The target is a Helicase C-terminal domain protein from Lactobacillus.

Target sequence: MIKQIKQILDMKKPLLIFVPRIKELPAYEEYISSIFKASKIVSVYAGDKDRQAKVASFRKREIDILLTTTILERGVTFKHVQVIVIAADDPIYNTPSLVQIAGRVGRSADDRDGLVLFCYHKYTKSIREAMRQIRMMNR

Starting nanobody, numbered sequentially along the chain: EVQLVESGGGQVETGGSLRLSCQASGSTFSSYNMAWFRQRPGKEREFVATIGLSGDRTTYGSSVKGRFTISRDNAKSTVYLQMNSLKPEDTAVYYCYALRFPDTSWGQGTQVTVSS

In silico complex, binder last:
């Protein structure tokens, strides 16, 4: 997993990491920051007053890794973004939310190399159905 | 997988101090980010403090900043929470938390009771 993050950063591509619970964000932010000390890492959550500014900075490539607990604005994609979902089997996620998260990756001819990585302990029905729908969308 | 055991909980008067310890075993402690969470009566588990791998980076929840200090001793595989100026609202079960992306582990908790 850390190897995947390093590869993304070496390619100079923005990384969006979904964390299921707000309370764990400070711990994840500190952990990743301690390993990738040269990278700009910021967390955002649904009730965050600085949410719009943080998302704008990520869009401008001023932030290398954005940690988020929430699905950002509907219909918004991020050019060349790579996506990791930390606990895709967490009950907070369902098929529509996993598909919407995966939809943050662009599908244009110059943006086909986007990664969507679901991390899980249990291969749930929600994950299986989301992956089926994502594959259909990529046809 | 890392195993976590908290200790040092107990009863203390308002304004008093208490030091919690969390002993880690079964994996390389220095590769984990460590944190403390607490669950106050009738409330959801909430973030208290976190400390980075080398101990040079810390973050605190707003309700405890200035009163609580997180520290770690990698040689002893132990993380500490020094709690000063304790208030009745600090009464909670305190949980140790270990993170090595993407793996997490929780301790079983230790009770802290602050009497008025």
């Amino acid at each position: 997993m850390i190897k995947q993050i390093k590869q993304i950063l070496d390619m100079k591509k923005p990384l969006l990491i979904f964390v299921p619970r707000i309370k764990e964000l400070p711990a994840y932010e500190e952990y990743i920051s301690s390993i990738f000390k040269a990278s700009k890492i910021v967390s955002v959550y649904a009730g965050d007053k600085d949410r719009q500014a943080k998302v704008a900075s990520f869009r401008k490539r001023e932030i290398d890794i954005l940690l988020t607990t929430t699905i950002l604005e509907r219909g918004v994609t991020f050019k060349h973004v790579q996506v990791i979902v930390i606990a895709a089997d967490d009950p907070i996620y369902n098929t529509p939310s996993l598909v919407q998260i995966a939809g943050r990756v662009g599908r244009s001819a110059d943006d086909r190399d986007g990664l969507v990585l679901f991390c899980y302990h249990k291969y749930t029905k929600s994950i299986r159905e989301a992956m089926r729908q994502i594959r259909m969308m990529n046809r | 997988e890392v195993q976590l055991v908290e200790s040092g909980g107990g009863q203390v008067e308002t304004g008093g101090s208490l030091r919690l310890s969390c002993q880690a075993s079964g994996s390389t402690f220095s590769s984990y980010n460590m944190a403390w969470f607490r669950q106050r009566p009738g409330k959801e588990r909430e973030f208290v403090a976190t400390i980075g791998l080398s101990g040079d980076r810390t973050t605190y929840g707003s309700s405890v900043k200035g009163r609580f200090t997180i520290s770690r001793d990698n040689a002893k595989s132990t993380v500490y929470l020094q709690m000063n100026s304790l208030k009745p609202e600090d009464t909670a079960v305190y949980y140790c938390y270990a993170l090595r992306f993407p793996d997490t582990s929780w301790g079983q908790g230790t009770q802290v009771t602050v009497s008025s």

Nothing here was measured: every structure and every effect on binding is a model's prediction.

As a result of S31P and N33F, both in the binder's CDR1, predicted affinity falls sharply. In the starting design, N33 packs against target Y31, which S31 only grazes. The mutant has no reliable pose, so its contacts cannot be read. A phenyl ring may crowd the tyrosine, or proline may distort the loop. The starting design remains the running best.

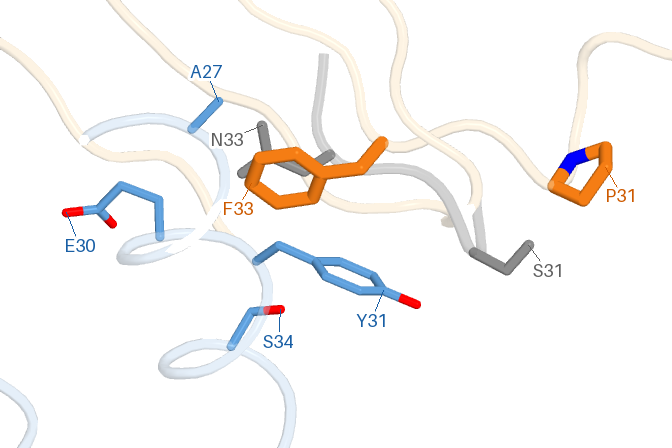
S31P and N33F beside target A27, E30, Y31 and S34, with old side chains gray, new ones orange and target residues blue. Dashes in these pictures mark polar contacts in a single prediction; only those that persist from model to model count as bonds in the text.

Within the binder, the N33G and L53A changes greatly decrease its predicted affinity for the target. N33 and the CDR2 residue L53 both rest on Y31, part of a target helix. With both trimmed, the model cannot place the binder with confidence. Lost packing around that ring is a plausible cause, though this mutant cannot divide the blame.

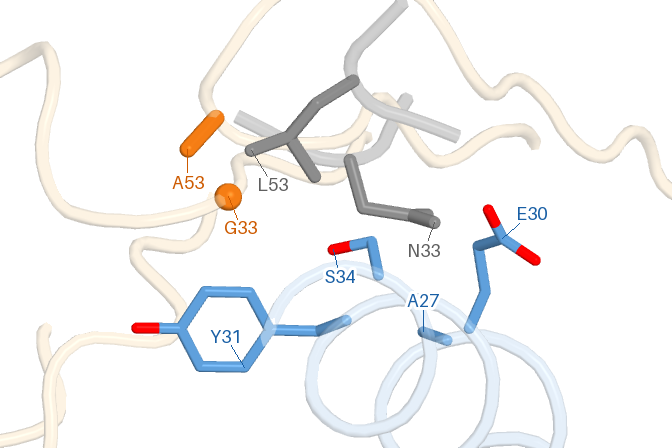
N33G and L53A with target A27, E30, Y31 and S34.

S31V and D103Y may leave the binder about as potent as the running best, according to the model. Valine at 31 skims target Y31 just as serine does. In CDR3, Y103 packs against target H121, a loop residue that the aspartate hardly reaches. An added contact need not bring a net gain, and neither change is kept.

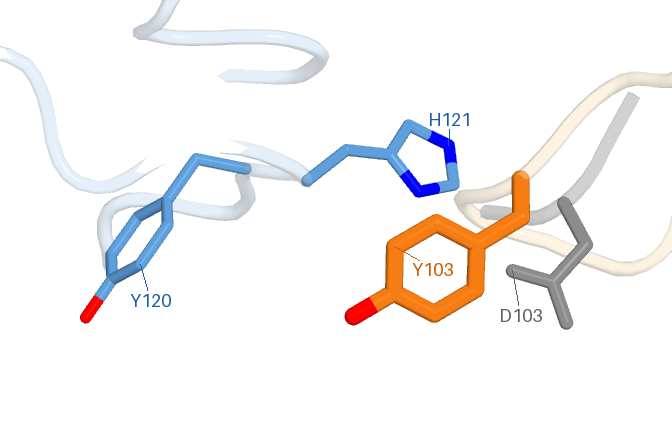
D103Y near target Y120 and H121.

The binder bearing Y97R and R100H, both in CDR3, falls far short of the running best in the prediction. Y97 hydrogen-bonds to target E24, while R100 only brushes target Y31. Arginine might look like a natural partner for a glutamate, yet no dependable pose emerges. Its long, flexible chain may be a poor substitute for a hydroxyl held on a rigid ring, but R100H could also contribute.

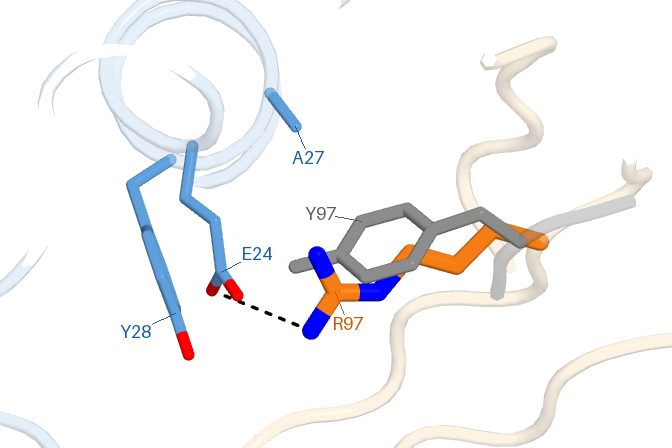
Y97R with target E24, A27 and Y28.

Incorporating R57K in CDR2 is expected to reduce affinity. R57 both packs against target E30 and forms a salt bridge with it. Lysine keeps the packing but loses the bridge, despite its matching charge. This suggests that the shape of arginine's flat guanidinium group matters, and that positive charge alone is not enough.

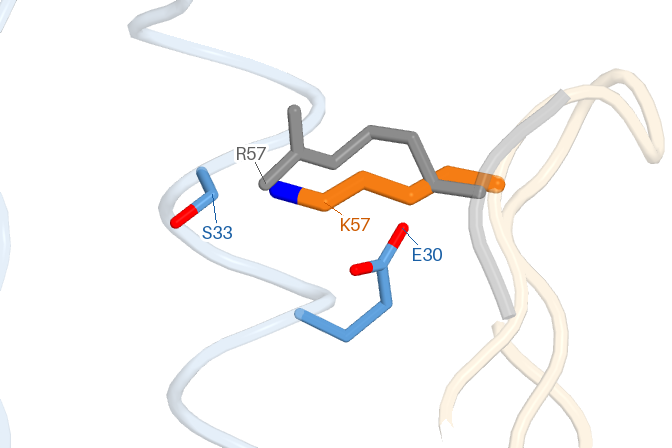
R57K beside target E30 and S33.

Relative to the running best, T50Q with L99A seems to strongly disfavor complex formation in the model. T50 in CDR2 lies against target A27 and E30, and L99 in CDR3 covers target A27, Y28 and Y31. The mutant finds no convincing pose. Glutamine may be too long for its space, while alanine probably leaves a hydrophobic gap.

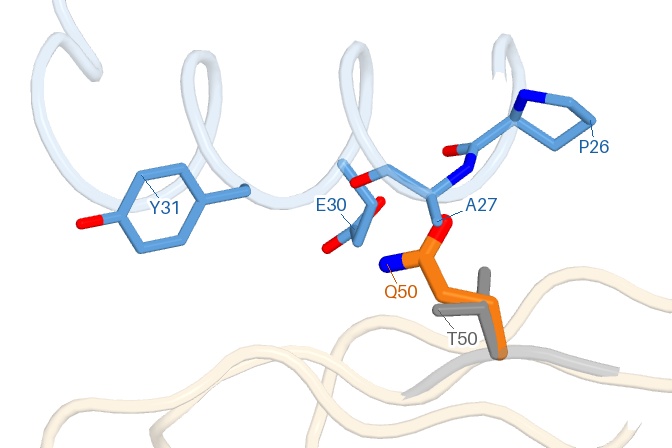
T50Q laid onto the earlier design's pose, with target P26, A27, E30 and Y31.

As a result of T50H alone, computed affinity drops steeply. Threonine's fit against target A27 and E30 gives way to a complex the model cannot settle on. This time position 50 is isolated, and a reasonable inference is that it sits too close to the helix to accommodate a ring.

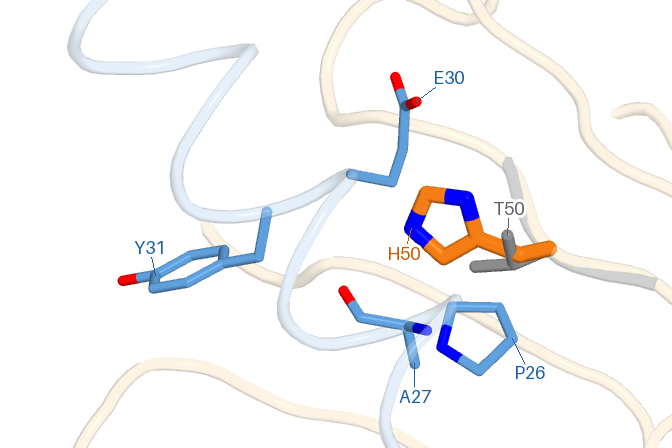
T50H placed on the earlier design's pose, near target P26, A27, E30 and Y31.

Within the binder's CDR3, the L99I and T104W changes decrease its predicted affinity. Isoleucine retains leucine's contacts with target A27, Y28 and Y31. T104 scarcely meets target Y28, whereas tryptophan spreads across target A87, C119, Y120 and H121. Meanwhile binder Y97 gives up its hydrogen bond to target E24, instead bonding to and packing on Y28. That rearrangement, or a poorer fit of the beta-branched isoleucine, may outweigh the new packing.

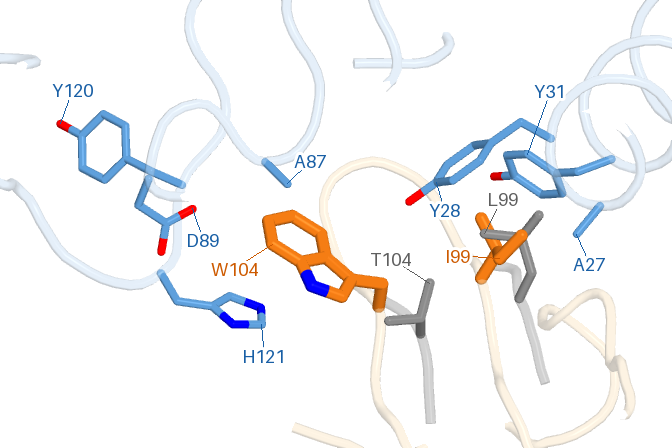
L99I and T104W among target A27, Y28, Y31, A87, D89, Y120 and H121.

R57L may render the binder far less potent than the running best, by the model's estimate. Leucine can offer target E30 neither arginine's salt bridge nor a side-chain hydrogen bond, and the mutant has no trustworthy pose. A purely hydrocarbon side chain appears to be a poor neighbor for this carboxylate.

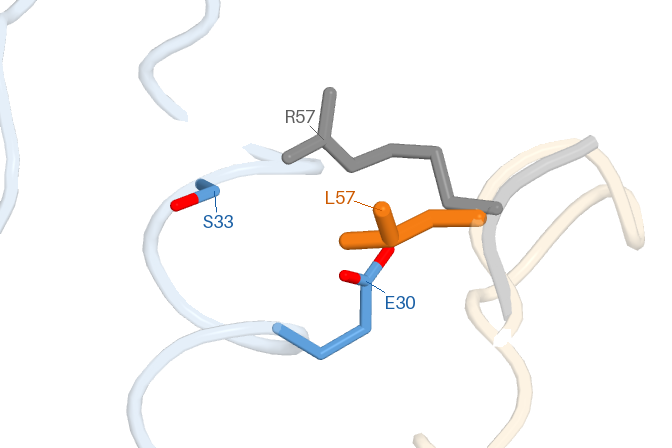
R57L overlaid on the earlier design's pose, with target E30 and S33.

The binder bearing R57H is predicted to perform like the running best. Histidine packs against target E30 without a salt bridge, and binder N33 gains a hydrogen bond to the backbone of target A27. The bridge therefore seems dispensable in some settings: a flat polar ring, or the new bond nearby, may compensate in a way lysine does not. With no clear gain, R57 stays.

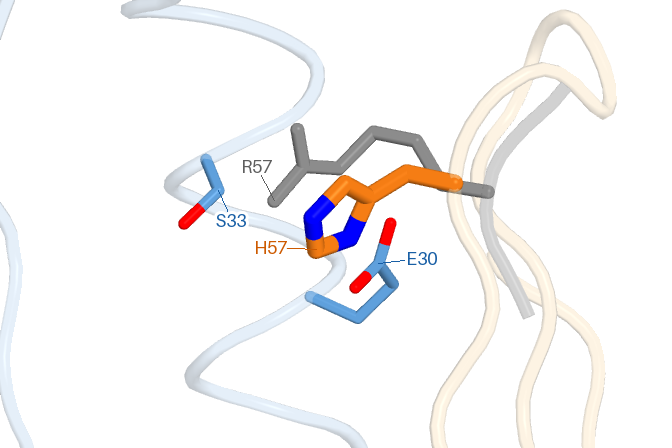
R57H next to target E30 and S33.

Incorporating F101Y in CDR3 is expected to boost affinity. F101 packs against target M1, Y28, Y31 and I86, and its backbone hydrogen-bonds to Y31. Tyrosine keeps M1, Y28 and I86, trades Y31 for A87 and C119, and hydrogen-bonds to the target backbone at A87, C119 and Y120. Its hydroxyl plausibly anchors the ring to these loops, more than offsetting the loss of binder Y97's bond to target E24. This mutant becomes the running best.

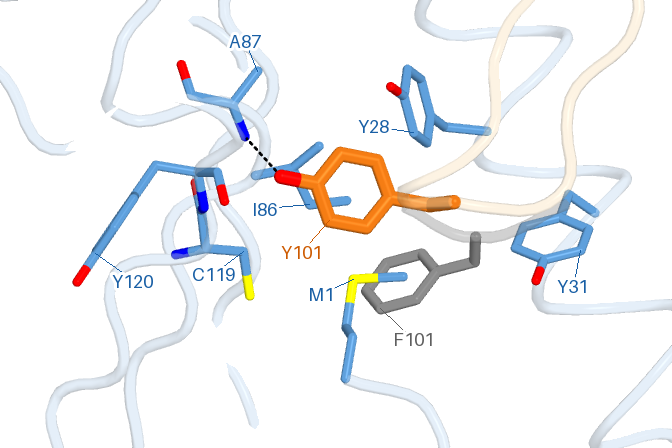
F101Y among target M1, Y28, Y31, I86, A87, C119 and Y120.

Relative to the new running best, T50Y with R57K seems to heavily disfavor the modelled complex. No credible pose replaces T50's packing on target A27 and E30 or R57's salt bridge to E30. Lysine is already unfavorable on its own in the starting design, and tyrosine probably adds the crowding suspected for histidine at 50.

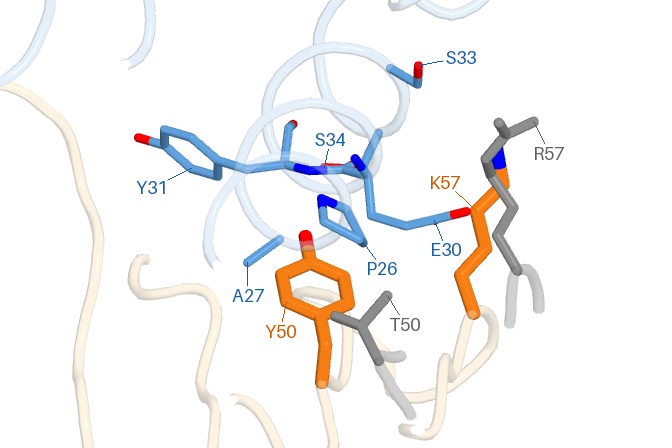
T50Y and R57K with target P26, A27, E30, Y31, S33 and S34.

As a result of Y101G and P102L in CDR3, predicted affinity increases. Glycine surrenders the tyrosine's contacts and makes a backbone hydrogen bond to target Y31. L102 keeps proline's backbone bond to target H121, but its packing moves from H121 to M1 and C119. Elsewhere, binder L53 gains packing on target Y31, and binder Y97 recovers its bond to target E24 and packs against it. Glycine may let the loop settle differently while leucine covers some of the vacated surface. Both changes are carried forward.

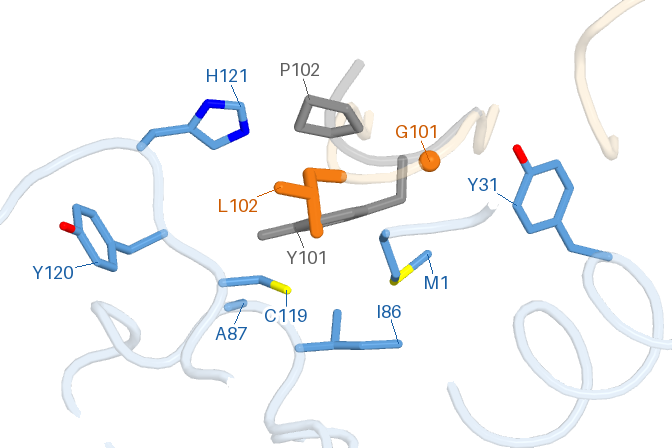
Y101G and P102L with target M1, Y31, I86, A87, C119, Y120 and H121.

Within the binder, the N33G change sharply decreases its computed affinity. In the running best, N33 hydrogen-bonds to the backbone of target A27 and Y31 and packs against E30 and Y31. With glycine, the binding mode becomes uncertain. Position 33 seems to need a side chain, either to touch the helix or to keep CDR1 from becoming too flexible.

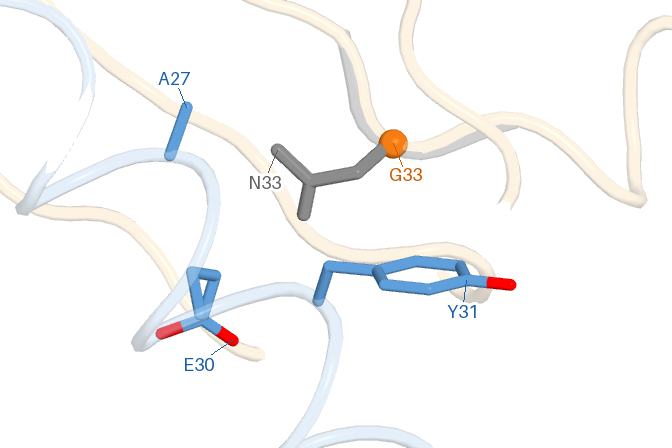
N33G laid onto the earlier design's pose, beside target A27, E30 and Y31.

R57Y and L99A may render the binder much less potent than the running best, the model suggests. They remove the arginine that pairs with target E30 and the leucine that covers target A27, Y28 and Y31, leaving no reliable pose. Both mutants containing L99A fare badly, which hints that leucine's bulk matters, although each carries another suspect change.

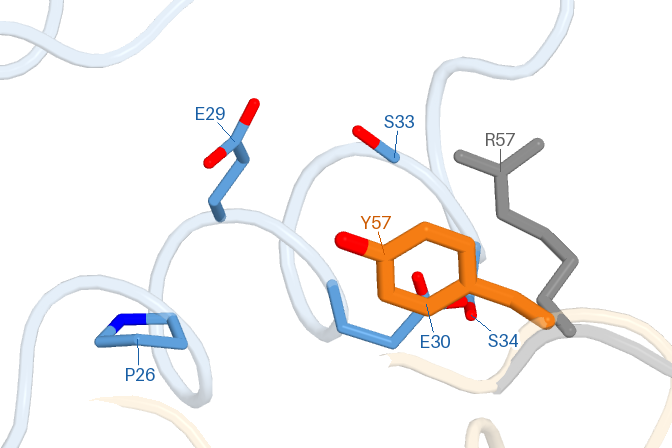
R57Y set on the earlier design's pose, with target P26, E29, E30, S33 and S34.

The binder bearing R57W and G101F is predicted to underperform the running best by a wide margin. R57 bridges to target E30 and G101 bonds through its backbone to target Y31, but their replacements cannot be confidently placed. Tryptophan may be too bulky at 57. Phenylalanine is accommodated at 101 in the starting design, though it might now compete with binder L102 for the space near target M1.

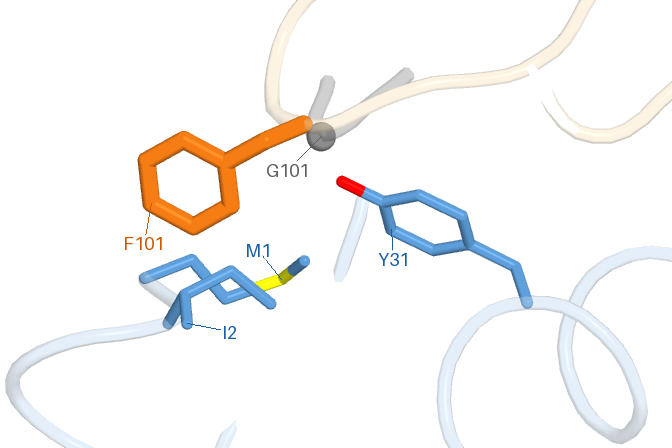
G101F overlaid on the earlier design's pose, near target M1, I2 and Y31.

Incorporating N33A and L102P is expected to raise affinity. Alanine loses asparagine's hydrogen bonds and its contact with target E30, but still packs on target Y31. The restored proline rests on target C119 and Y120, giving up leucine's M1 contact and backbone bond to H121. Binder L53 gains packing on target S34 and I35, plus a backbone hydrogen bond to S34. A smaller residue at 33 may let CDR2 approach the helix, though neither change is tested alone. Both enter the running best.

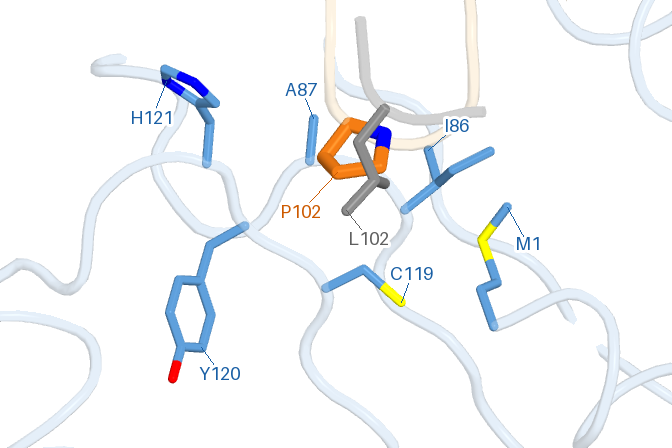
L102P among target M1, I86, A87, C119, Y120 and H121.

Relative to the running best, A35V in CDR1 with G52E in CDR2 seems to strongly disfavor complex formation in the prediction. Binder A35 only just reaches target A27, and G52 lightly touches target E30 and S34. The mutant yields no convincing pose and is dropped. Such faint contacts may conceal tight spaces, and glutamate could also be repelled by target E30.

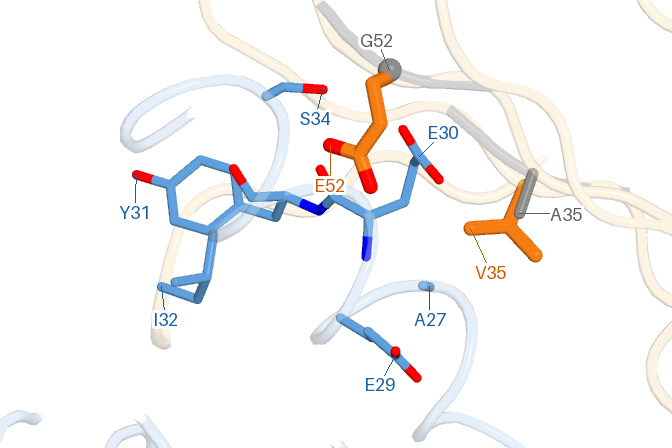
A35V and G52E laid onto the earlier design's pose, with target A27, E29, E30, Y31, I32 and S34.

The best design overall differs from the start by N33A and F101G, since position 102 has returned to proline. It is predicted to bind far better than the starting nanobody, with a confidently modelled interface.

Final sequence: EVQLVESGGGQVETGGSLRLSCQASGSTFSSYAMAWFRQRPGKEREFVATIGLSGDRTTYGSSVKGRFTISRDNAKSTVYLQMNSLKPEDTAVYYCYALRGPDTSWGQGTQVTVSS

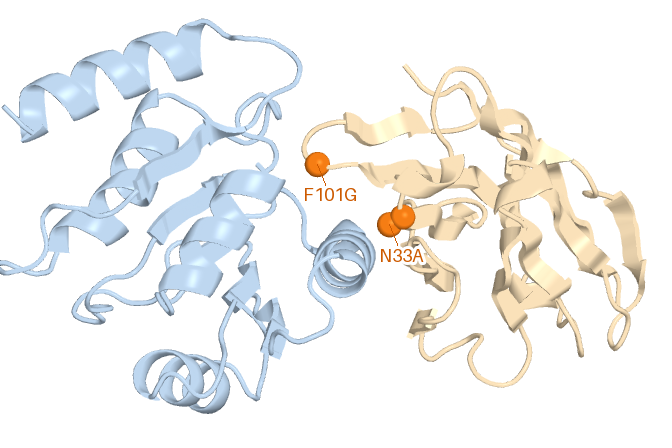
The whole final complex, with the target pale blue, the binder pale orange and the side chains that differ from the start as orange spheres.

The predictions favor a binder that fits closely along the target's helical surface from K23 to I35. At its center, binder L99 covers target A27, Y28 and Y31, while binder A33, L53 and R100 also pack around Y31. Framework aromatics extend the surface, with F37 on target K23 and E24 and F47 on target P26. Polar partners meet the target's charges: binder Y97 hydrogen-bonds to E24, and binder E44, D56 and R57 form salt bridges with K23, K37 and E30, respectively. The roles of binder F37, E44, F47 and D56 rest on the modelled structure alone.

The favored side chains are small where the binder approaches the helix: alanine at 33 and 35, threonine at 50 and glycine at 52. Position 57 does best with a flat polar group, arginine or histidine. At 101, tyrosine improves on phenylalanine, and glycine does better still alongside its accompanying changes, with residue 102 packing on the target loop around C119.

The predictions argue against glycine at 33, bulk at 50, and lysine or leucine at 57. On the weaker evidence of paired changes, they also discourage replacing Y97, shrinking L99 or enlarging positions 35 and 52. Extra packing on the target's loops does not by itself ensure better predicted binding, so each change is best judged by its effect on the whole interface.